User: How can a nanobody grip a mostly helical surface where greasy side chains lie among charged and polar ones? My target is a MarR family winged helix-turn-helix transcriptional regulator from Maricaulis.

Target: MSDIPHFDGRAAFLLRTQRFMDRLTEQLDRALAARGLSITVQQAGCVQALFHAGPASLARLAAELGISHQLVSHRINGLVRLGHVETSPDPQDARKRVVSLTVSGRDQAECLQPFLDGLDAAYADLFSEIGVDLNTAVEAATQGLSTRPVLDRMSGVLAAPV

Starting nanobody: QVQLVETGGGLVQPGGSLKLSCAASGSTSGIDSMGWYRQAPGKQRELVATMYTDGSIISEDSVKGRFTISRDNAKNTVYLQMNSLKPEDTAVYYCNAVNGAPLRRYYWGQGTQVTVSS

The predicted pose of the binder on its target:
């Protein structure tokens, strides 16, 4: 019996997926710390974008990461507090602020690269153990929803119009 | 493990056009954007244009109106149509793909040379 009404059956999928993602995020944060990184999973996207694509405005980071300007600002402020990121005036427009990695921020990003390789191996091990590659399964499910949306898949079983 | 293969670079006169192509293969699940960066000699690599899976586009101001990014979803291929080319567009153009936030993984192609010269 689930603690929440929609835990049972296939209807529990959304909640189970969210719980899985929360648990995975928690384990990844612990793994980052165990490997000597001081950044969180949530901050890693900002670090990766700056490392691979170079200095950027908050607006460009928000757009690139697909998250709000406020959330990017919050994550950047945390990275500034940690000493991994700094802001400076844009050389072409002093009113604009450019976000860039510090020396210690680049060191974090460099440590993150082999961490990601280890994570790929850990996922491969997990997926072999459970007998399904979750990346492939999720991609197939996502494509299935693009081809025939959830509502269309419900149409043969709906009892009454809403 | 994503592999990116660019084609379409070359030599063109000012005012001319080129169309770059980049095909992604391998473990392409989780890619949420594909796009183009460029690097001129002695300069930092800079964003040209990128397209997200929801169809949204980010492009650098200097290329807006001249360059158009498009995508063939069936082929996992992104294109860059470059019109009204200028000598300052001369650079190595790199295809880029990004695999998912929050950890995000960046993949790069080998680059294709675009030269705009009289």
């Amino acid at each position: 019996m689930s603690d929440i009404p929609h835990f049972d059956g296939r209807a529990a999928f959304l909640l189970r997926t969210q719980r899985f993602m929360d648990r995975l995020t928690e384990q990844l944060d612990r793994a980052l710390a165990a490997r000597g990184l001081s950044i969180t999973v949530q901050q890693a996207g900002c670090v990766q974008a700056l490392f691979h694509a170079g200095p950027a405005s908050l607006a460009r980071l928000a757009a690139e990461l697909g998250i709000s300007h406020q959330l990017v600002s919050h994550r950047i402020n945390g990275l500034v507090r940690l000493g991994h990121v700094e802001t400076s005036p844009d050389p072409q427009d002093a009113r604009k602020r450019v976000v860039s990695l510090t020396v210690s921020g680049r060191d974090q990003a460099e440590c993150l690269q082999p961490f990601l390789d280890g994570l790929d191996a850990a996922y491969a091990d997990l997926f072999s153990e459970i007998g399904v590659d979750l990346n492939t399964a999720v991609e197939a499910a996502t494509q299935g929803l693009s081809t025939r949306p959830v509502l269309d898949r419900m149409s043969g079983v709906l009892a009454a119009p809403v | 493990q994503v592999q990116l293969v660019e084609t379409g670079g070359g030599l063109v006169q000012p005012g001319g056009s080129l169309k770059l192509s980049c095909a992604a293969s391998g473990s392409t699940s989780g890619i949420d954007s594909m796009g183009w960066y460029r690097q001129a000699p002695g300069k930092q690599r800079e964003l040209v244009a990128t397209m997200y899976t929801d169809g949204s586009i980010i492009s650098e101001d200097s290329v807006k109106g001249r360059f158009t990014i498009s995508r063939d979803n069936a082929k996992n291929t992104v294109y860059l149509q470059m019109n009204s080319l200028k000598p300052e567009d001369t650079a190595v153009y790199y295809c880029n793909a990004v695999n998912g936030a929050p950890l995000r993984r960046y993949y790069w192609g080998q680059g294709t040379q675009v030269t705009v010269s009289s």

Model: It has to cover nonpolar surface without stranding polar groups away from water. Every structure and binding change here is computed, not measured in a lab. Numbering is sequential along each chain, with no antibody scheme.

At the start, the binder's CDR3 loop supplies most contacts: P102 meets target V41, L103 meets target V41 and L116, R104 lies against target G45 and L65, R105 pairs with target D117, and Y106 rests on target Q48 and H52. Each variant is made from the best design so far, the incumbent, and compared with it.

User: Does P102L improve or worsen predicted binding?

Model: It improves it, and becomes the incumbent. Leucine keeps proline's contact with target V41 and the backbone hydrogen bond to G45, and also reaches target Q42. Its longer side chain or freer backbone may be the reason.

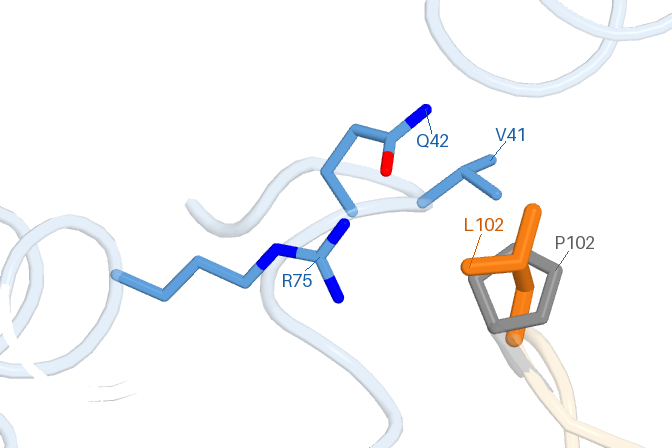
P102L beside target V41, Q42 and R75, with the old side chain gray, the new one orange and target residues blue. These views use one predicted model apiece and draw its polar contacts as dashes; only those that persist from model to model count as bonds in the text.

User: Is the target expected to be held more firmly with L103Y/R104N?

Model: No, far less firmly. Binder L103 packs against target V41 and L116, and R104 against target L65, but the variant cannot be placed reliably. There are no new contacts to interpret, and neither mutation can be singled out.

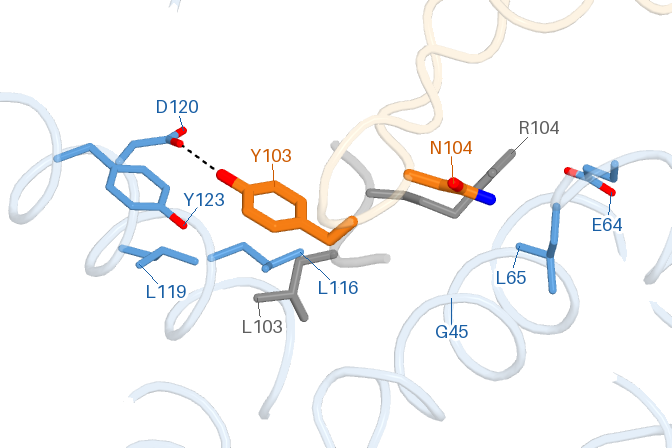
L103Y/R104N near target G45, L65, L116 and Y123.

User: I only want variants predicted to bind better. Does R104W qualify?

Model: It qualifies; predicted binding goes up, and W104 is kept. Like arginine, it touches target L65 and hydrogen-bonds to Q48 through its backbone, but it also packs against target G45 and Q48. Glycine has no side chain, so a broad ring can plausibly lie close to that helix.

The loop's contacts shift too. Binder L102 leaves target V41 and G45 for L119, D120 and Y123, and binder R105 loses a hydrogen bond to the backbone of target L116.

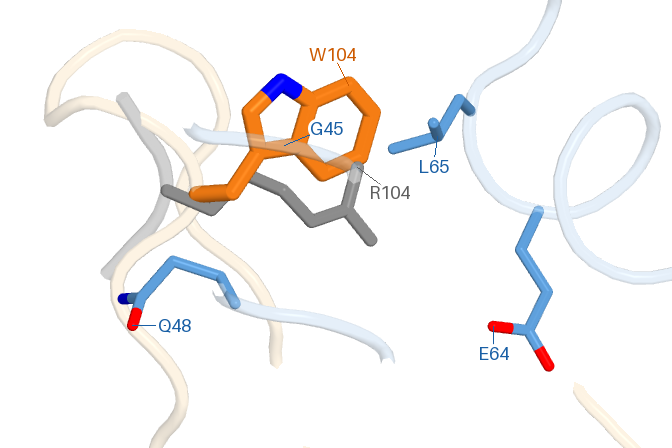
R104W with target G45, Q48, E64 and L65.

User: Does W104N help or hurt in the model?

Model: It hurts, so tryptophan stays. Asparagine keeps the contact with target G45 and the backbone bond to Q48, but no longer packs against Q48 or L65, probably because it is too small. Binder Y52 also parts from target E64, while binder S29 gains a hydrogen bond to target D133.

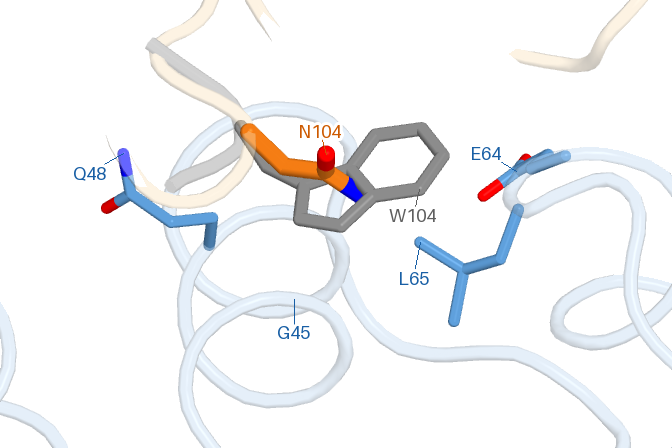
W104N beside target G45, Q48, E64 and L65.

User: I'm curious whether Y106E gives a firmer predicted hold than the incumbent.

Model: No, a far weaker one. Tyrosine covers target Q48, A49 and H52, whereas glutamate retains only H52 and sits near target E64. Lost packing and repulsion between the acids probably both count. New hydrogen bonds from binder Y37 and Y52, to target E64 and the A63 backbone respectively, do not rescue it.

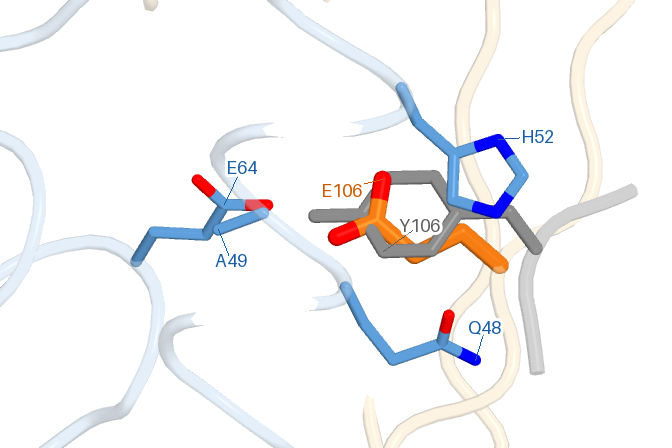
Y106E with target Q48, A49, H52 and E64.

User: Does T28I/Y106W make the cut?

Model: It does; computed binding rises, and both mutations carry forward. W106 keeps tyrosine's contacts and extends to target A53 and E64. Binder Y37 gains a hydrogen bond to target R60, and binder Y52 one to target E64. Position 28, in CDR1, has no lasting target contact before or after, so the larger ring is the likelier cause, though this pair cannot prove it.

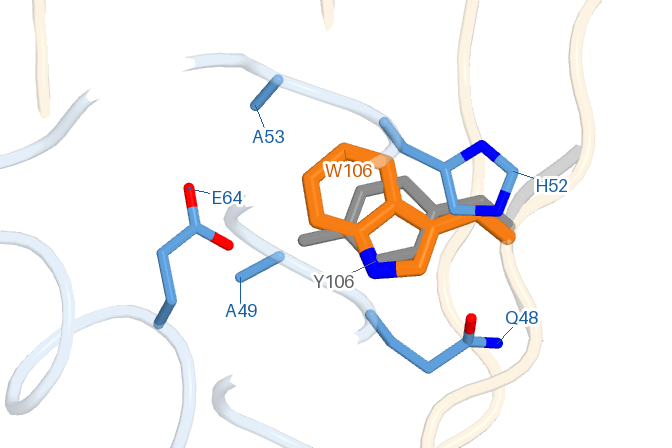
Y106W among target Q48, A49, H52, A53 and E64.

User: Which way does W104F/W106Y move predicted binding?

Model: Down, so both tryptophans remain. F104 still meets target G45 and L65 but stops packing against Q48, and Y106 gives up target A53 and E64. The bond from binder Y37 to target R60 also goes. Aromatic character alone seems insufficient, although the cost cannot be divided between the two smaller rings.

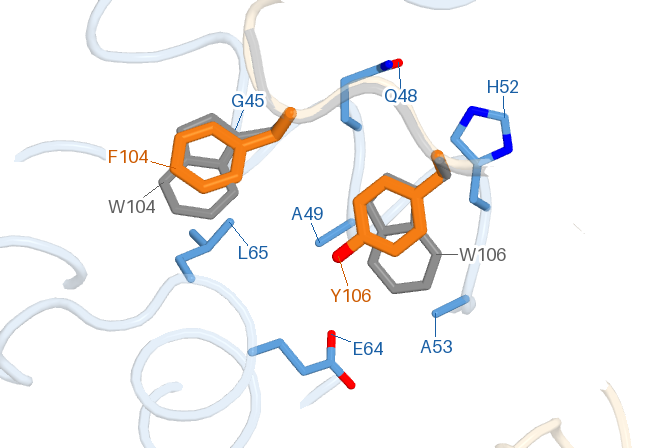
W104F/W106Y with target G45, Q48, H52, A53, E64 and L65.

User: Would L102F leave the target more tightly bound in the model?

Model: No, less tightly. Leucine spans target L119, D120 and Y123, while phenylalanine meets only Y123, although binder L103 picks up target F115. A branched aliphatic side chain seems to fit this patch better than a flat ring.

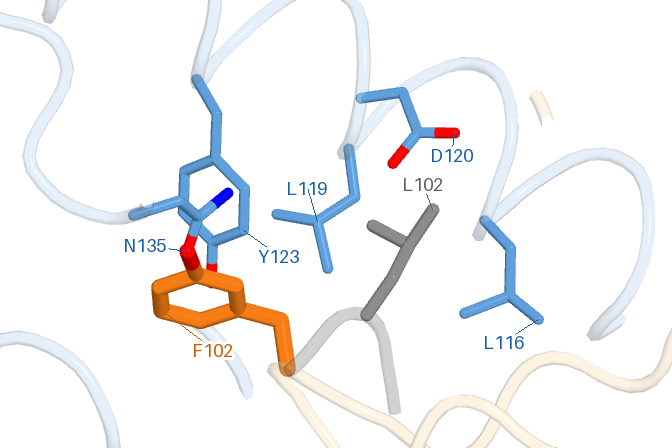
L102F near target L119, D120 and Y123.

User: If I keep only predicted gains, do I keep W104Q?

Model: You don't; predicted binding falls sharply. Glutamine retains only target G45, losing L65 and both the packing and the backbone bond at Q48. Elsewhere, binder L102 loses target L119, and binder Y37 swaps target R60 for E64. As with asparagine, an amide appears a poor substitute for the broad ring.

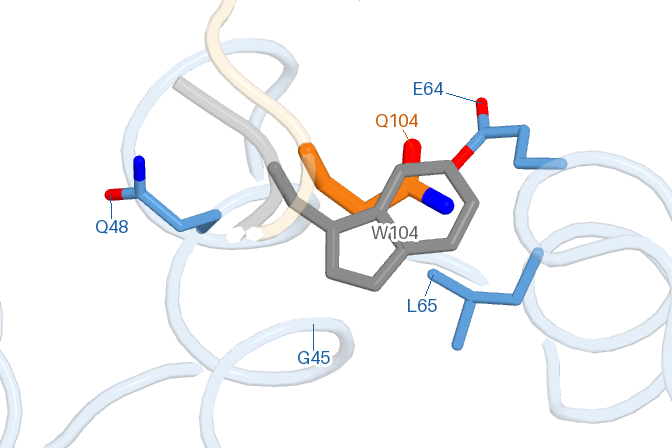
W104Q with target G45, Q48, E64 and L65.

User: Is Y52G/G100P better or worse for modelled binding?

Model: Better, and it becomes the incumbent. Removing the CDR2 tyrosine gives up its packing and hydrogen bond with target E64, which binder I58 now touches. Binder Y37 loses its bond to target R60. Position 100 in CDR3 makes no persistent contact as either residue, but its neighbour A101 gains a backbone hydrogen bond to target Y123. Proline may steady the loop and glycine may make room, but their effects are not separated.

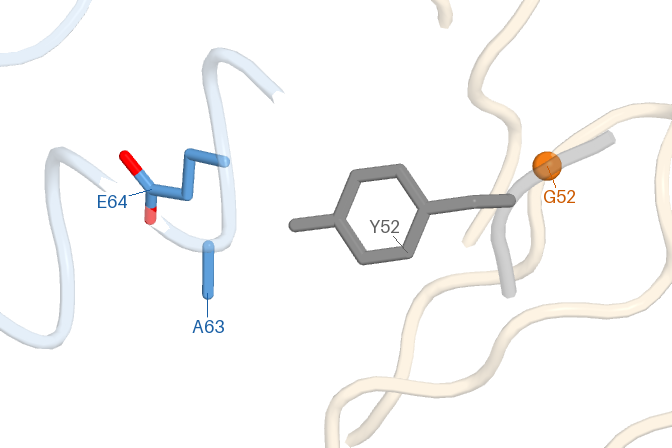
Y52G beside target A63 and E64.

User: Does G30L tighten the predicted grip?

Model: No, it loosens it. This CDR1 glycine only grazes target N135. Leucine packs against that residue, but the bond from binder A101 to target Y123 disappears. The added contact may come at the expense of how CDR3 sits.

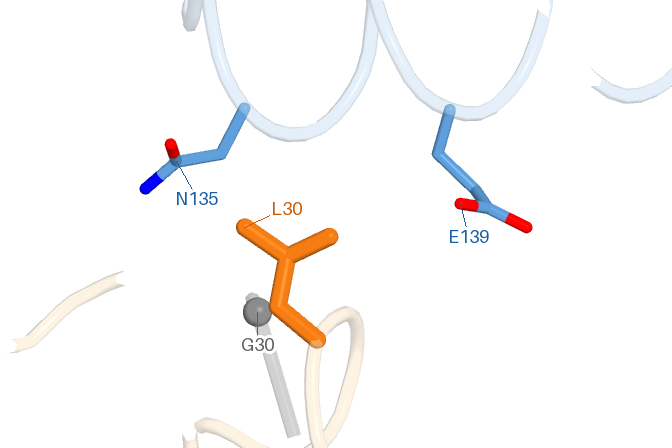
G30L near target N135 and E139.

User: Does L102R/L103V earn a place?

Model: It doesn't; expected binding drops steeply. R102 trades leucine's packing against target L119, D120 and Y123 for a salt bridge to D120. In the incumbent, binder L103 contacts target V41, F115, L116 and L119, and valine reaches only the last two. Binder A101 also loses its bond to target Y123. Charge pairing apparently cannot repay these losses, though either mutation could dominate.

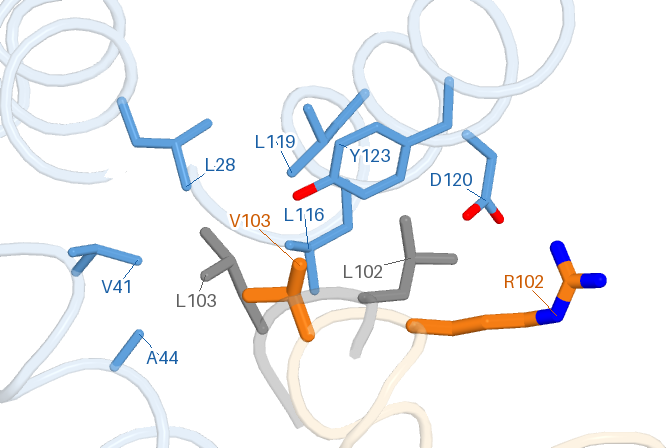
L102R/L103V among target V41, L116, L119, D120 and Y123.

User: Does L103W/R105L strengthen or weaken computed binding?

Model: It weakens it greatly, leaving no trustworthy binding arrangement. Tryptophan may be too bulky for the nonpolar cluster around binder L103, and leucine at 105 cannot make arginine's salt bridge to target D117. With no new contacts to inspect, both explanations are conjecture.

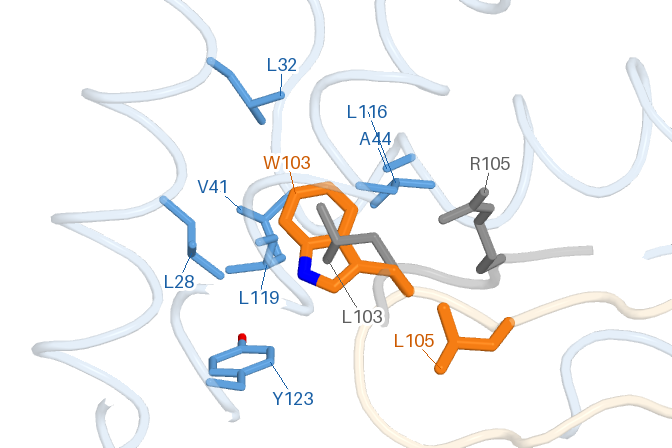
L103W/R105L near target L28, V41, L116 and L119.

User: Is I58Y/L103V predicted to hold on more firmly than the incumbent?

Model: No, much less firmly. In CDR2, isoleucine touches target A63 and E64, and tyrosine only A63. V103 retains target L116 but loses V41, F115 and L119. Target E64 gains contacts with binder Y37 and W106 instead. Valine's shorter reach is a plausible cause, but I58Y may contribute.

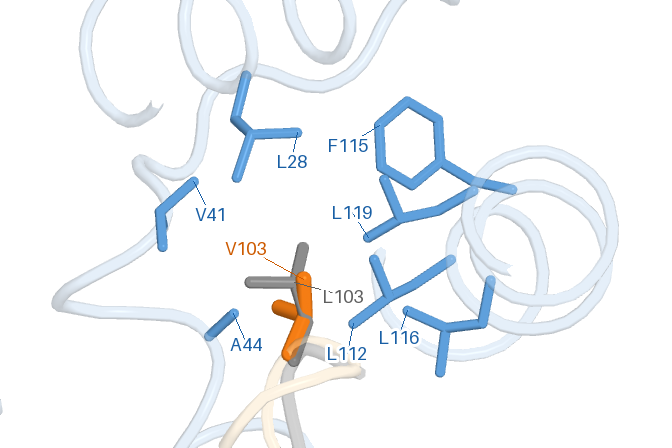
L103V with target V41, F115, L116 and L119.

User: Does L103Q pass as a predicted improvement?

Model: It doesn't; predicted binding is far lower. Glutamine abandons target V41, F115, L116 and L119 and merely brushes Q48. Its binder neighbours suffer too: A101 loses its bond to target Y123, L102 its packing on target D120, and W104 its packing on target Q48. This single mutation suggests that the nonpolar leucine anchors the surrounding loop.

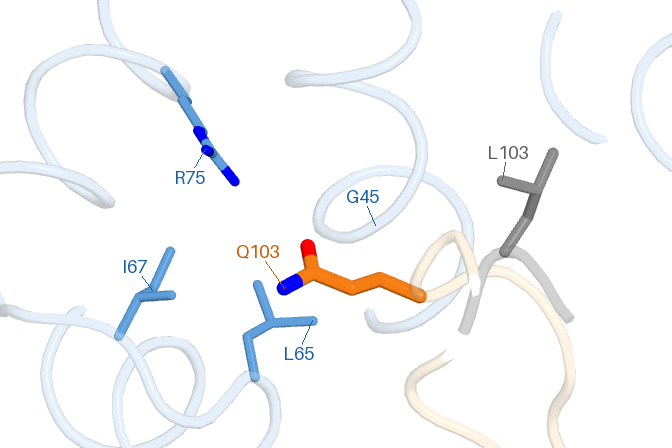
L103Q, with the old binder laid onto the new pose, near target G45, L65, I67 and R75.

User: Does A101L/L103V raise or lower predicted affinity?

Model: It lowers it substantially. L101 keeps the backbone bond to target Y123 and adds contact with N135, while V103 retains only target L116. Every variant containing L103V loses packing there and fares far worse, which points to valine, although it never appears alone.

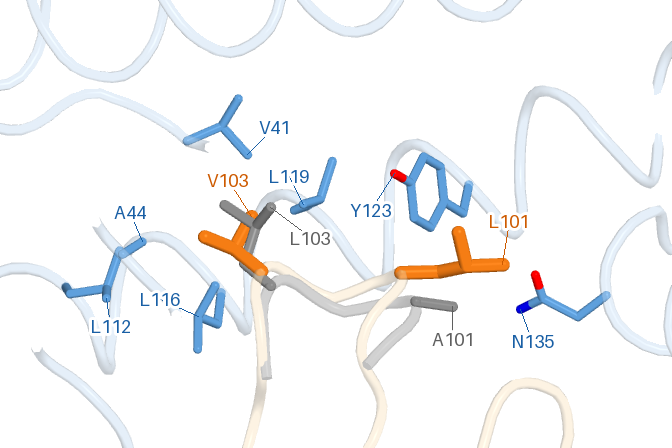
A101L/L103V among target V41, L116, L119, Y123 and N135.

User: Should I expect a firmer hold from L102K?

Model: No, the predicted hold is weaker, and the incumbent stands. Lysine forms a salt bridge with target D120 but gives up leucine's packing against L119, D120 and Y123. Even another salt bridge, from binder E60 to target R60, does not compensate. This patch seems to reward a nonpolar fit over charge pairing.

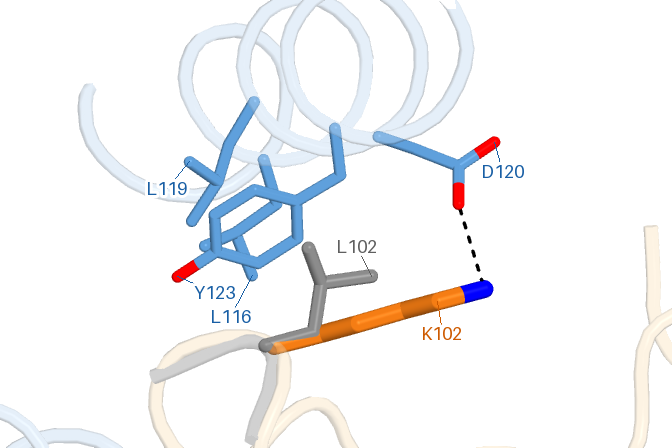
L102K beside target L116, L119, D120 and Y123.

User: Which design comes out best, and what does this target want?

Model: The best carries T28I/Y52G/G100P/P102L/R104W/Y106W. It is predicted to bind far better than the starting nanobody, with a confidently modelled interface.

Final design: QVQLVETGGGLVQPGGSLKLSCAASGSISGIDSMGWYRQAPGKQRELVATMGTDGSIISEDSVKGRFTISRDNAKNTVYLQMNSLKPEDTAVYYCNAVNPALLWRWYWGQGTQVTVSS

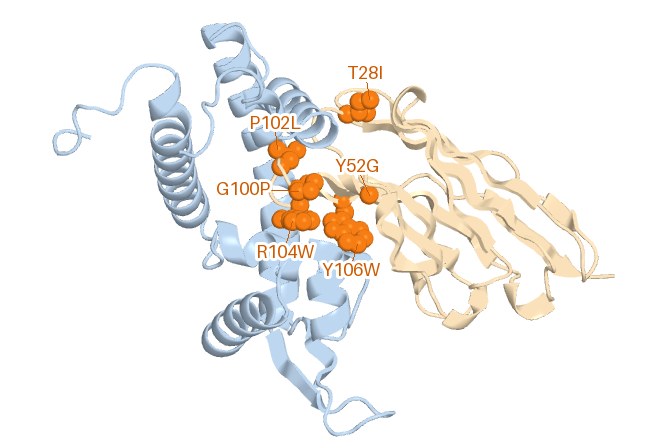
The whole final complex, with the target pale blue, the binder pale orange and side chains that differ from the start as orange spheres.

The predictions favor a largely nonpolar CDR3 with closely matched shapes. Leucine suits binder position 102, against target L119, D120 and Y123, and position 103, against target V41, F115, L116 and L119. Tryptophan suits binder 104, over target G45, Q48 and L65, and probably 106, over target Q48, A49, H52 and A53.

Polar links border this core: binder R105 pairs with target D117, the backbone of binder A101 bonds to target Y123, and framework W108 bonds to target H52. Binder Y37, L47 and I58 add packing against target A53, R60 and the A63–E64 stretch, respectively.

The predictions argue against a ring or positive charge at binder 102, a polar residue or probably a change of size at 103, amides at 104, and an acid at 106. A new salt bridge or hydrogen bond is not expected to pay when it costs this core its packing.